Antibody Fv variants against the YcgL domain-containing protein MAMP_02510

The target was the YcgL domain-containing protein MAMP_02510 from Gammaproteobacteria.

Target sequence: MKTYIYKSLKKEELYLYITKKDDFSEVPQELYNSMGREPQFVMELELSPEKPLARENVVTVIKNLETQGFHVQMPPRPEKLGDFVNQKKQHLH

Starting Fv, numbered sequentially along each chain: VH: EVQLVQSGAEVKKPGASVKVSCKASGYTLENDRIHWVRQAPGQGLEWIGGINPRFNAAFYRRKFQGRVTMTADTSTSTVYMELSSLRSEDTAVYYCARQLKMTLPFDYWGQGTLVTVSS VL: DVQVTQSPSSLSASVGDRVTITCRSSESIDSDFGLNYLSWYLHKPGKAPQLLIYEISNRASGVPDRFSGSGSGTDFTLTISSLQPEDFATYYCQQYFPISSTFGQGTKVEIK

Predicted structure:
Amino acid sequence: MKTYIYKSLKKEELYLYITKKDDFSEVPQELYNSMGREPQFVMELELSPEKPLARENVVTVIKNLETQGFHVQMPPRPEKLGDFVNQKKQHLH
Amino acid sequence: EVQLVQSGAEVKKPGASVKVSCKASGYTLENDRIHWVRQAPGQGLEWIGGINPRFNAAFYRRKFQGRVTMTADTSTSTVYMELSSLRSEDTAVYYCARQLKMTLPFDYWGQGTLVTVSS
Amino acid sequence: DVQVTQSPSSLSASVGDRVTITCRSSESIDSDFGLNYLSWYLHKPGKAPQLLIYEISNRASGVPDRFSGSGSGTDFTLTISSLQPEDFATYYCQQYFPISSTFGQGTKVEIK
């Protein structure tokens, strides 16, 4: 699956995946605005279930792109002494 | 004029399957999602799942996973919902509904299809 | 799955009354990206549901201004400022995320 990846200008290590280059029509307006309104293009990537991503489950990413039309990769959570603080939900439930 | 037209009423026995169609007219079925919602007698609305016709990609409420299959035929602007292993509690009116964008609720609804499951 | 609970399950009211219906979600609709989506529908027997309110507080096209929605987090309210004869129906809230939806159990508004 051909995928286009953008990064947020406001939040470090926040990435947005979409299925058509520069077409943000499937992205909720509030999400788009939170990224600085002009997310920076990073790369085109061919996703497949056989090629894992570093921080994301590739199968989940493909499912999100096929169903809702976008995927948000959240920044990695800080970890101290084994305590994780879950600050945010994925927009998928 | 946007319309969703569903197939007619069905009477089924327990253990059978039912397949309901929903034909879109007045627009081109592409990236809008089509959802299915049912209402059993004396009960509220219950969401079953939906489909993105562009990818023929369905998503189901966990309760129905394994019993429901949704498919799309964009050449005929029609979506289908098939429910298998029917039980008496599956007796309901089944609606299809359009979600034009991710941030919008369901703006157009089909007329409903009564499915009766009786022993 | 997210559960959505309406209160009350039924009420009796007269024309001209102010009616308030509440909707509570088992999980916060809170999102740093503003992805909280809650809508209200009116449903009459023999008809398809009719959209009243979307995105918590926006009236759908053609919906009278006596209908208003509010709320945040897990608690949401539909208000009918002056009940009219055509408003006797069952009302549903719907919480929806991308590719997921849950309806409340409904609130039946009956004539007193």
């Amino acid at each position: 699956m051909k995928t286009y990846i953008y990064k947020s200008l406001k939040k470090e290590e926040l990435y947005l995946y979409i299925t058509k280059k520069d077409d943000f029509s499937e992205v909720p307006q509030e999400l788009y605005n939170s990224m600085g309104r002009e997310p920076q293009f990073v790369m085109e990537l061919e996703l497949s279930p056989e090629k894992p991503l570093a921080r994301e489950n590739v199968v989940t990413v493909i499912k999100n792109l096929e169903t809702q039309g976008f995927h948000v990769q959240m920044p990695p959570r800080p970890e101290k002494l084994g305590d994780f603080v879950n600050q945010k939900k994925q927009h998928l439930h | 004029e946007v319309q969703l037209v569903q197939s007619g009423a069905e009477v089924k026995k327990p253990g059978a399957s039912v397949k309901v169609s929903c034909k879109a007219s007045g627009y081109t079925l592409e990236n809008d999602r089509i959802h299915w919602v049912r209402q059993a007698p004396g009960q509220g609305l219950e969401w079953i799942g939906g489909i993105n016709p562009r990818f023929n990609a369905a998503f189901y409420r966990r309760k129905f996973q394994g019993r429901v299959t949704m498919t799309a035929d964009t050449s005929t602007s029609t979506v289908y919902m098939e429910l298998s292993s029917l039980r008496s509690e599956d007796t309901a009116v089944y609606y299809c509904a359009r979600q034009l964008k991710m941030t919008l609720p369901f703006d157009y609804w089909g007329q409903g299809t009564l499915v009766t499951v009786s022993s | 799955d997210v559960q959505v609970t309406q209160s009350p399950s039924s009420l009796s009211a007269s024309v001209g009354d102010r009616v308030t219906i509440t909707c509570r979600s088992s999980e916060s609709i809170d999102s740093d990206f503003g992805l909280n989506y809650l809508s209200w529908y009116l449903h009459k027997p023999g008809k398809a549901p009719q959209l009243l309110i979307y995105e918590i507080s926006n009236r759908a096209s053609g919906v009278p201004d006596r209908f208003s929605g509010s709320g945040s987090g897990t608690d949401f309210t539909l208000t009918i400022s002056s009940l009219q004869p055509e408003d006797f129906a069952t009302y549903y809230c719907q919480q929806y995320f991308p590719i997921s939806s849950t309806f409340g159990q409904g609130t039946k508004v009956e004539i007193k």

All structures and outcomes described here were computed, and none was tested experimentally.

1. The first candidate carried two mutations in VL CDR-L1, S to W at position 28 and F to I at position 33. S28 had no steady contact, while F33 lay against target L14, L31 and M74. The pair was predicted to be highly damaging, and no reliable binding geometry emerged. Isoleucine may have covered this hydrophobic patch less well than the ring, though the tryptophan could also have contributed.

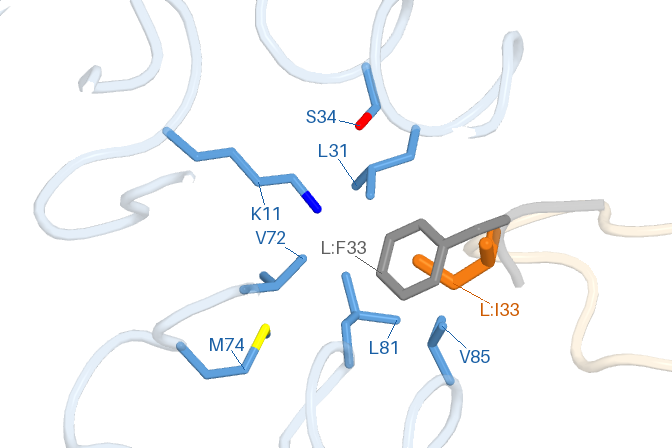
VL F to I at position 33 is shown near target L31, V72 and M74, with the old side chain gray, the new one orange and target residues blue. Each close-up shows one of several predicted models, with close polar atoms joined by dashes; a bond that most other predictions lack is treated as absent in the text.

2. VH CDR-H3 was mutated from T to F at position 103, where the threonine rested on target P28. The modelled interaction became far weaker than that of the incumbent, still the starting design. The Fv could not be placed with confidence, perhaps because a phenyl ring was too bulky beside the proline.

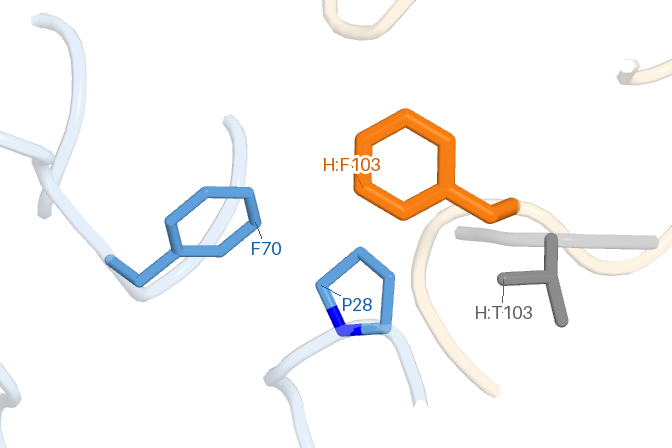
VH T to F at position 103 is shown with target P28 and F70.

3. This candidate combined A to Y at VH position 57 (CDR-H2) with F to Y at VL position 33. A57 touched target E66, and F33 covered target L14, L31 and M74. By the model, it was much less likely to bind, and its placement was uncertain. Crowding near target E66 or a hydroxyl buried among nonpolar side chains could each explain this.

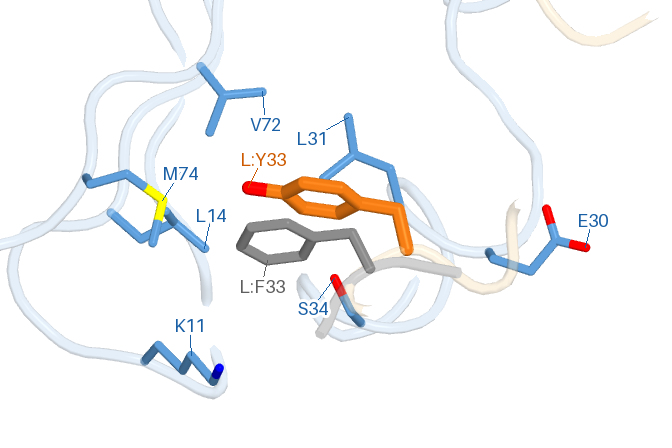
VL F to Y at position 33 is overlaid on the incumbent's pose, near target L14, L31 and M74.

4. In VH CDR-H1, the mutation was R to S at position 33. The arginine formed a salt bridge with target E26, hydrogen-bonded to the backbone of target T67 and Q68, and leaned on Q68. The change was predicted to destabilize the complex severely, leaving no dependable pose. Short, uncharged serine presumably could not link the target's acidic loop residue to its helix.

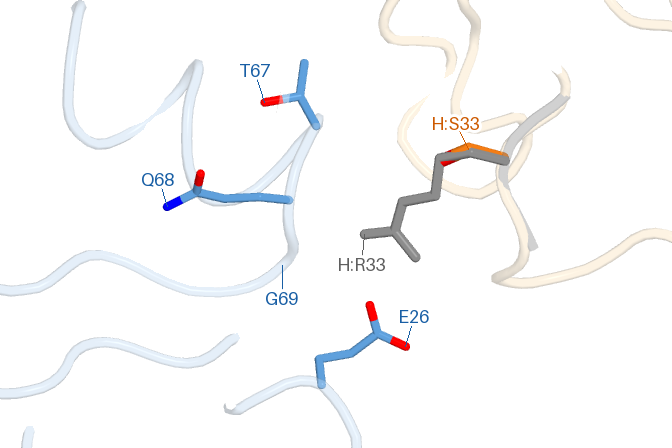
VH R to S at position 33 is overlaid on the incumbent's pose, with target E26, T67, Q68 and G69.

5. Neighbors in VH CDR-H2 changed together, R to W at position 54 and F to N at position 55. R54 hydrogen-bonded to target T19 and touched K20, while F55 contacted target M1, T19 and E66. The candidate was predicted to bind more weakly. Its contacts could not be established, so the loss of either the hydrogen bond or the ring's packing may have mattered.

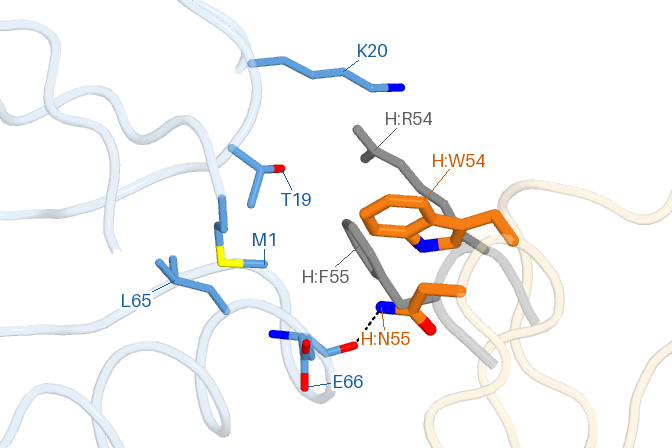
VH R to W at position 54 and F to N at position 55 are shown near target M1, T19, K20 and E66.

6. VL CDR-L3 received F to S at position 97, a site with no consistent target contact. The mutation was predicted to be tolerated, with essentially no change, and the incumbent stayed. The serine also had no steady partner, while VL L35 moved from target P28 to F70. The ring at position 97 apparently contributed little in this pose.

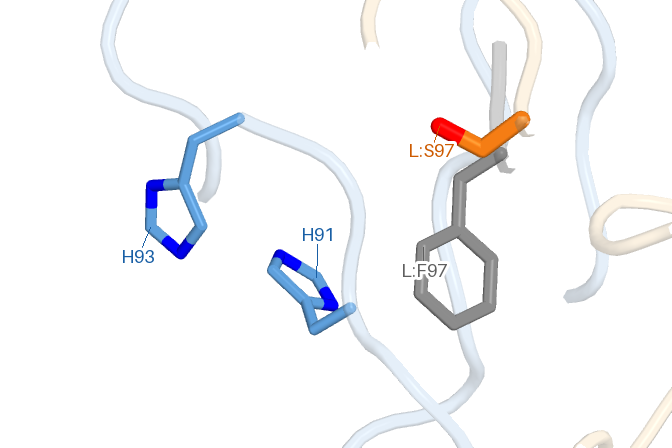
VL F to S at position 97 is shown with target H91 and H93.

7. Three mutations came together: A to Q at VH position 57, F to R at VH position 59 and S to Q at VL position 28. In CDR-H2, A57 and F59 lay on target helix residues E66 and T67 respectively, while VL S28 had no regular partner. The combination was predicted to be very damaging and gave no trustworthy pose. Long polar side chains may have disrupted packing along the helix, but no single mutation could be blamed.

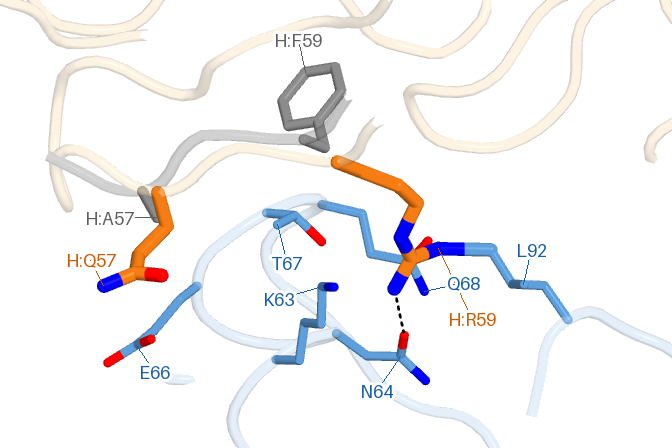
VH A to Q at position 57 and F to R at position 59 are shown near target K63, E66 and T67.

8. VH CDR-H2 was mutated from N to L at position 52, where the asparagine hydrogen-bonded to the backbone of target E66. Predicted binding was much weaker, and the model could not settle on an arrangement. Leucine's side chain cannot form hydrogen bonds, which suggested that this stretch of backbone needed a polar partner.

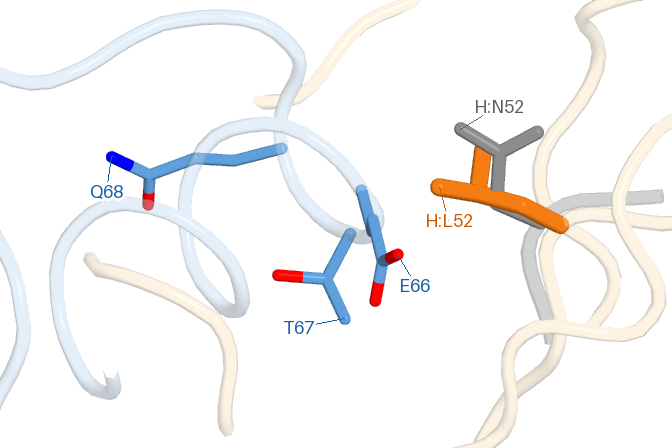
VH N to L at position 52 is overlaid on the incumbent's pose, with target E66, T67 and Q68.

9. This candidate paired N to H at VH position 52 with D to K at VL position 32 (CDR-L1). N52 bonded to the backbone of target E66, and D32 formed a salt bridge with target K88. The modelled interaction weakened sharply, with no well-defined pose. Histidine may have presented its donor at an unsuitable angle, or the new lysine may have repelled target K88.

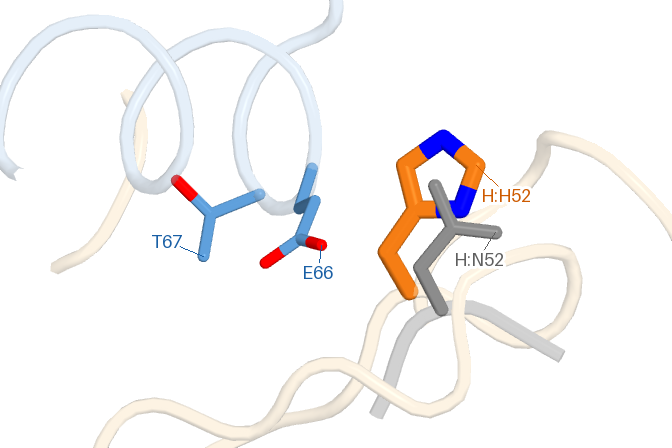
VH N to H at position 52 is shown with target E66 and T67.

10. The mutations were M to A at VH position 102 (CDR-H3) and P to L at VL position 98 (CDR-L3). M102 rested against target Q68, which P98 only grazed. The pair was predicted to be advantageous, and this candidate became the incumbent. A102 kept the contact, while L98 packed against target Q68 and F70. The added hydrophobic contact was a plausible cause, although the mutations were not tested separately.

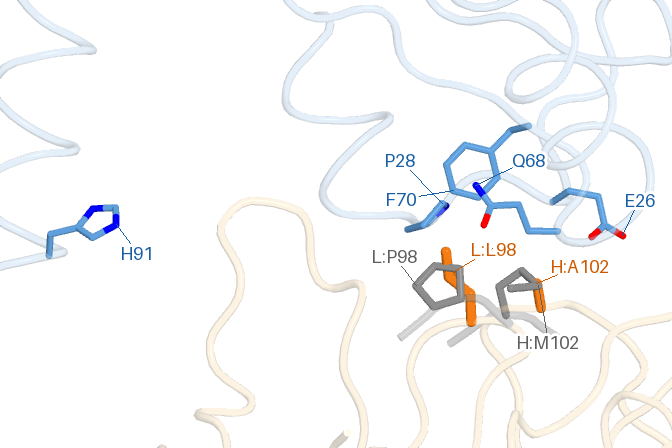
VH M to A at position 102 and VL P to L at position 98 are shown near target P28, Q68 and F70.

11. VL CDR-L1 received L to F at position 35, where the leucine touched target P28. The candidate was predicted to bind more tightly and replaced the incumbent. F35 retained target P28 and also reached L31 and F70, so the larger ring probably filled this nonpolar surface more completely.

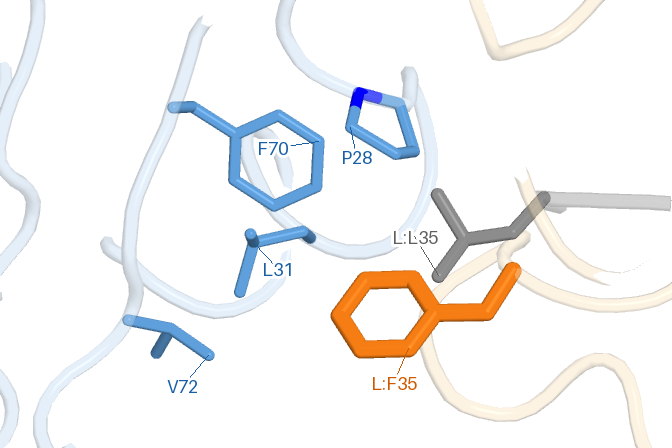
VL L to F at position 35 is shown with target P28, L31, F70 and V72.

12. VH carried N to R at position 52 and K to S at position 101 (CDR-H3). N52 bonded to the backbone of target E66, while K101 lay against target S25 and bonded to its backbone. Together they were predicted to destabilize the complex and were dropped. R52 formed a salt bridge with target E26, bonded to the backbone of L65 and E66, and touched T67. However, S101 only brushed target E26, and VH R54 and F55 lost contacts around target T19 and K20. The losses apparently outweighed the gains.

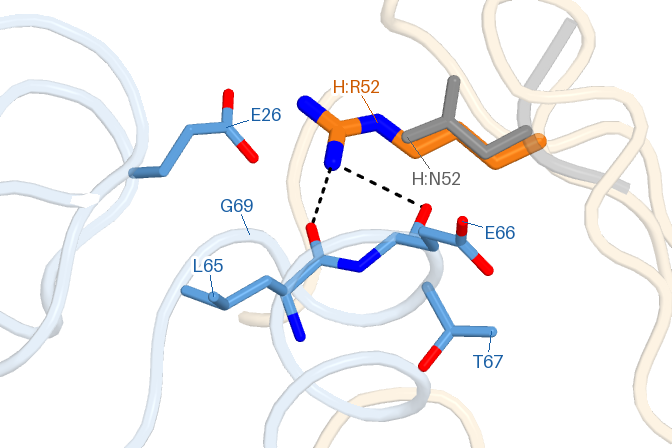
VH N to R at position 52 is shown with target E26, L65, E66, T67 and G69.

13. VL carried F back to L at position 35 and I to V at position 99 (CDR-L3). F35 contacted target P28, L31 and F70, and I99 contacted target T67, Q68 and L92. By the model, this candidate was less likely to bind than the incumbent. L35 kept only target P28, and V99 lost target L92. Giving up the ring was a likely cost, in line with candidate 11, while the valine's share was unclear.

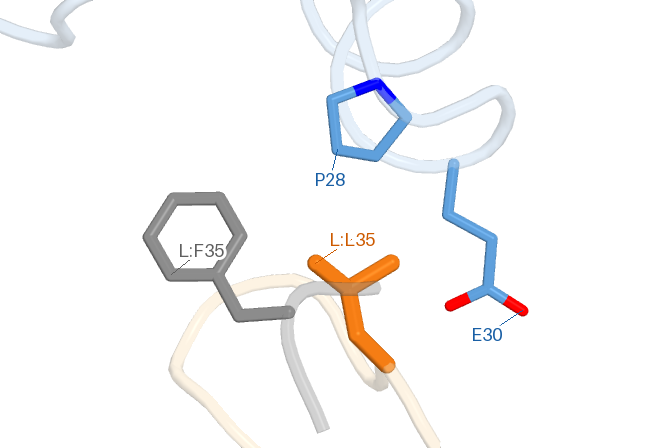
VL F to L at position 35 is shown with target P28 and E30, the incumbent being overlaid on the new pose.

14. This candidate combined A back to M at VH position 102 with D to Y at VL position 32. A102 touched target Q68, and D32 had no steady partner in this incumbent. The modelled interaction got weaker, so neither was adopted. M102 still met target Q68 and Y32 reached target L81, but VH K101 stopped packing against target S25. The bulkier methionine may have disturbed its neighbor, though the tyrosine could not be excluded.

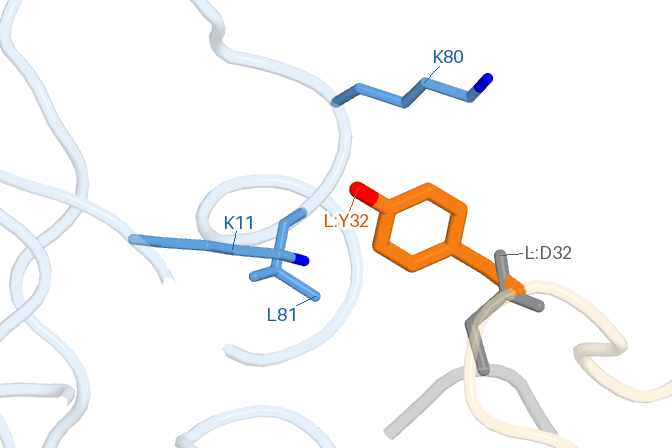
VL D to Y at position 32 is shown with target K11, K80 and L81.

15. VH was mutated from K to D at position 101, where the lysine engaged target S25 through packing and a bond to its backbone. The change was predicted to be severely damaging, and no credible pose remained. Aspartate cannot donate that hydrogen bond, and its charge was probably unwelcome near target E26.

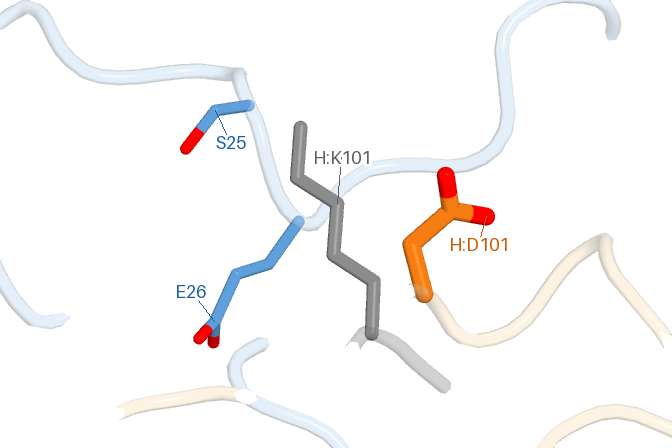
VH K to D at position 101 is shown with target S25 and E26.

16. VH received N to R at position 52 alone, replacing the asparagine bonded to the backbone of target E66. The mutation was predicted to stabilize the complex and entered the incumbent. R52 again paired with target E26, bonded to the backbone of L65 and E66, and touched T67. VH R54 lost its contacts with target T19 and K20, including a close approach of like charges. Arginine's reach and multiple donors seemed to suit the site, and the comparison pointed to the serine at VH position 101 as the liability in candidate 12.

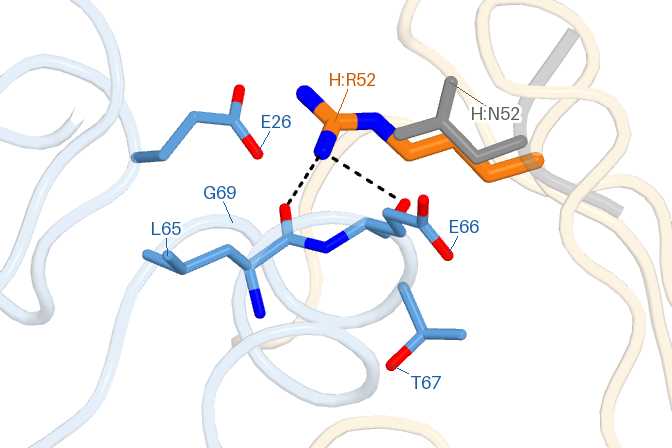
VH N to R at position 52 is shown among target E26, L65, E66, T67 and G69.

17. VL carried D to Y at position 32, F to H at position 97 and I to V at position 99. In this incumbent, D32 grazed target E30, F97 lay on target N86 and K89, and I99 touched target T67 and Q68. The candidate was predicted to bind more tightly and became the incumbent. The pose shifted: Y32 met target K11 and M74, H97 had no steady partner, and V99 kept the isoleucine's contacts. VL F33 traded a backbone hydrogen bond with target L31 for a bond and packing with E30, and VL L98 gained contact with target Q68. Broader CDR-L1 packing may have helped, but no mutation could be credited alone.

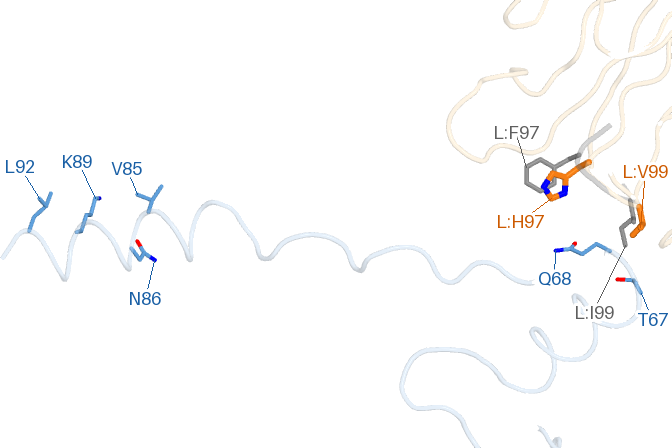
VL F to H at position 97 and I to V at position 99 are shown near target T67, Q68, N86 and K89.

18. The mutations were R to Y at VH position 33 and S to D at VL position 31 (CDR-L1). R33 linked target E26 to the backbone of T67 and Q68, while S31 scarcely reached target E30. The modelled interaction became much weaker. Y33 packed against target T67 and bonded to its backbone but offered no salt bridge, and D31 had no lasting contact. VH R52 also lost its bonds to the target backbone, and VH K101 its packing with target S25. Removing the arginine was the likeliest cause, consistent with candidate 4.

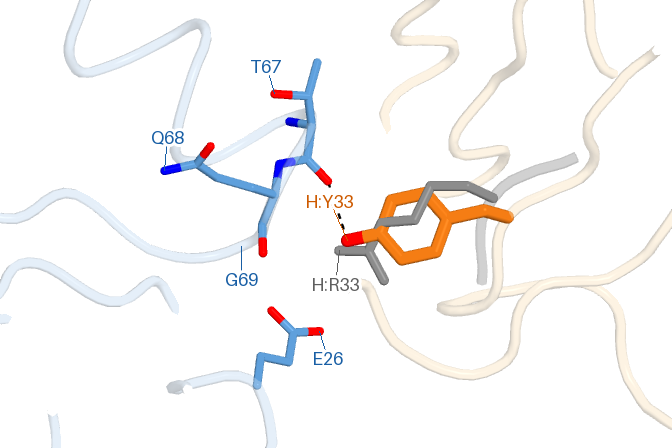
VH R to Y at position 33 is shown with target E26, T67, Q68 and G69.

Candidate 17 was the best overall, with a confidently modelled interface, and was predicted to bind far more tightly than the start. Its VH carried N to R at position 52 and M to A at position 102. Its VL carried D to Y at position 32, L to F at position 35, F to H at position 97, P to L at position 98 and I to V at position 99.

Final Fv: VH: EVQLVQSGAEVKKPGASVKVSCKASGYTLENDRIHWVRQAPGQGLEWIGGIRPRFNAAFYRRKFQGRVTMTADTSTSTVYMELSSLRSEDTAVYYCARQLKATLPFDYWGQGTLVTVSS VL: DVQVTQSPSSLSASVGDRVTITCRSSESIDSYFGFNYLSWYLHKPGKAPQLLIYEISNRASGVPDRFSGSGSGTDFTLTISSLQPEDFATYYCQQYHLVSSTFGQGTKVEIK

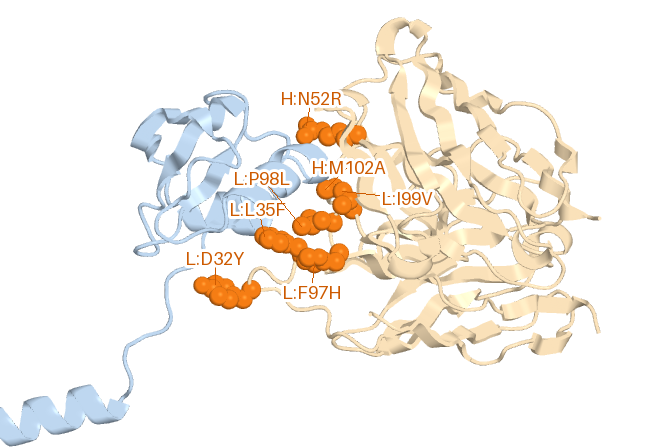
The whole final complex is shown with the target pale blue, the Fv pale orange and the side chains that differ from the start as orange spheres.

On VH, the predictions favored long, positively charged hydrogen-bond donors: R33 and R52 to join target E26 to the backbone of helix residues L65 to Q68, and K101 to engage target S25. Around them, the preferred design had small side chains at VH positions 57, 102 and 103, and phenylalanines at 55 and 59 against the helix.

On VL, the predictions favored aromatic and hydrophobic packing. F35 on target P28, L31, F70 and V72 had the clearest support. The evidence for F33 on target L14, L31 and M74, Y32 on target K11 and M74, and L98 on target Q68 and F70 came only from combined mutations. The clearest changes to avoid, by the model, were removing VH R33, placing leucine at VH position 52, replacing VH K101 with a short or acidic residue, and putting a bulky ring at VH position 103.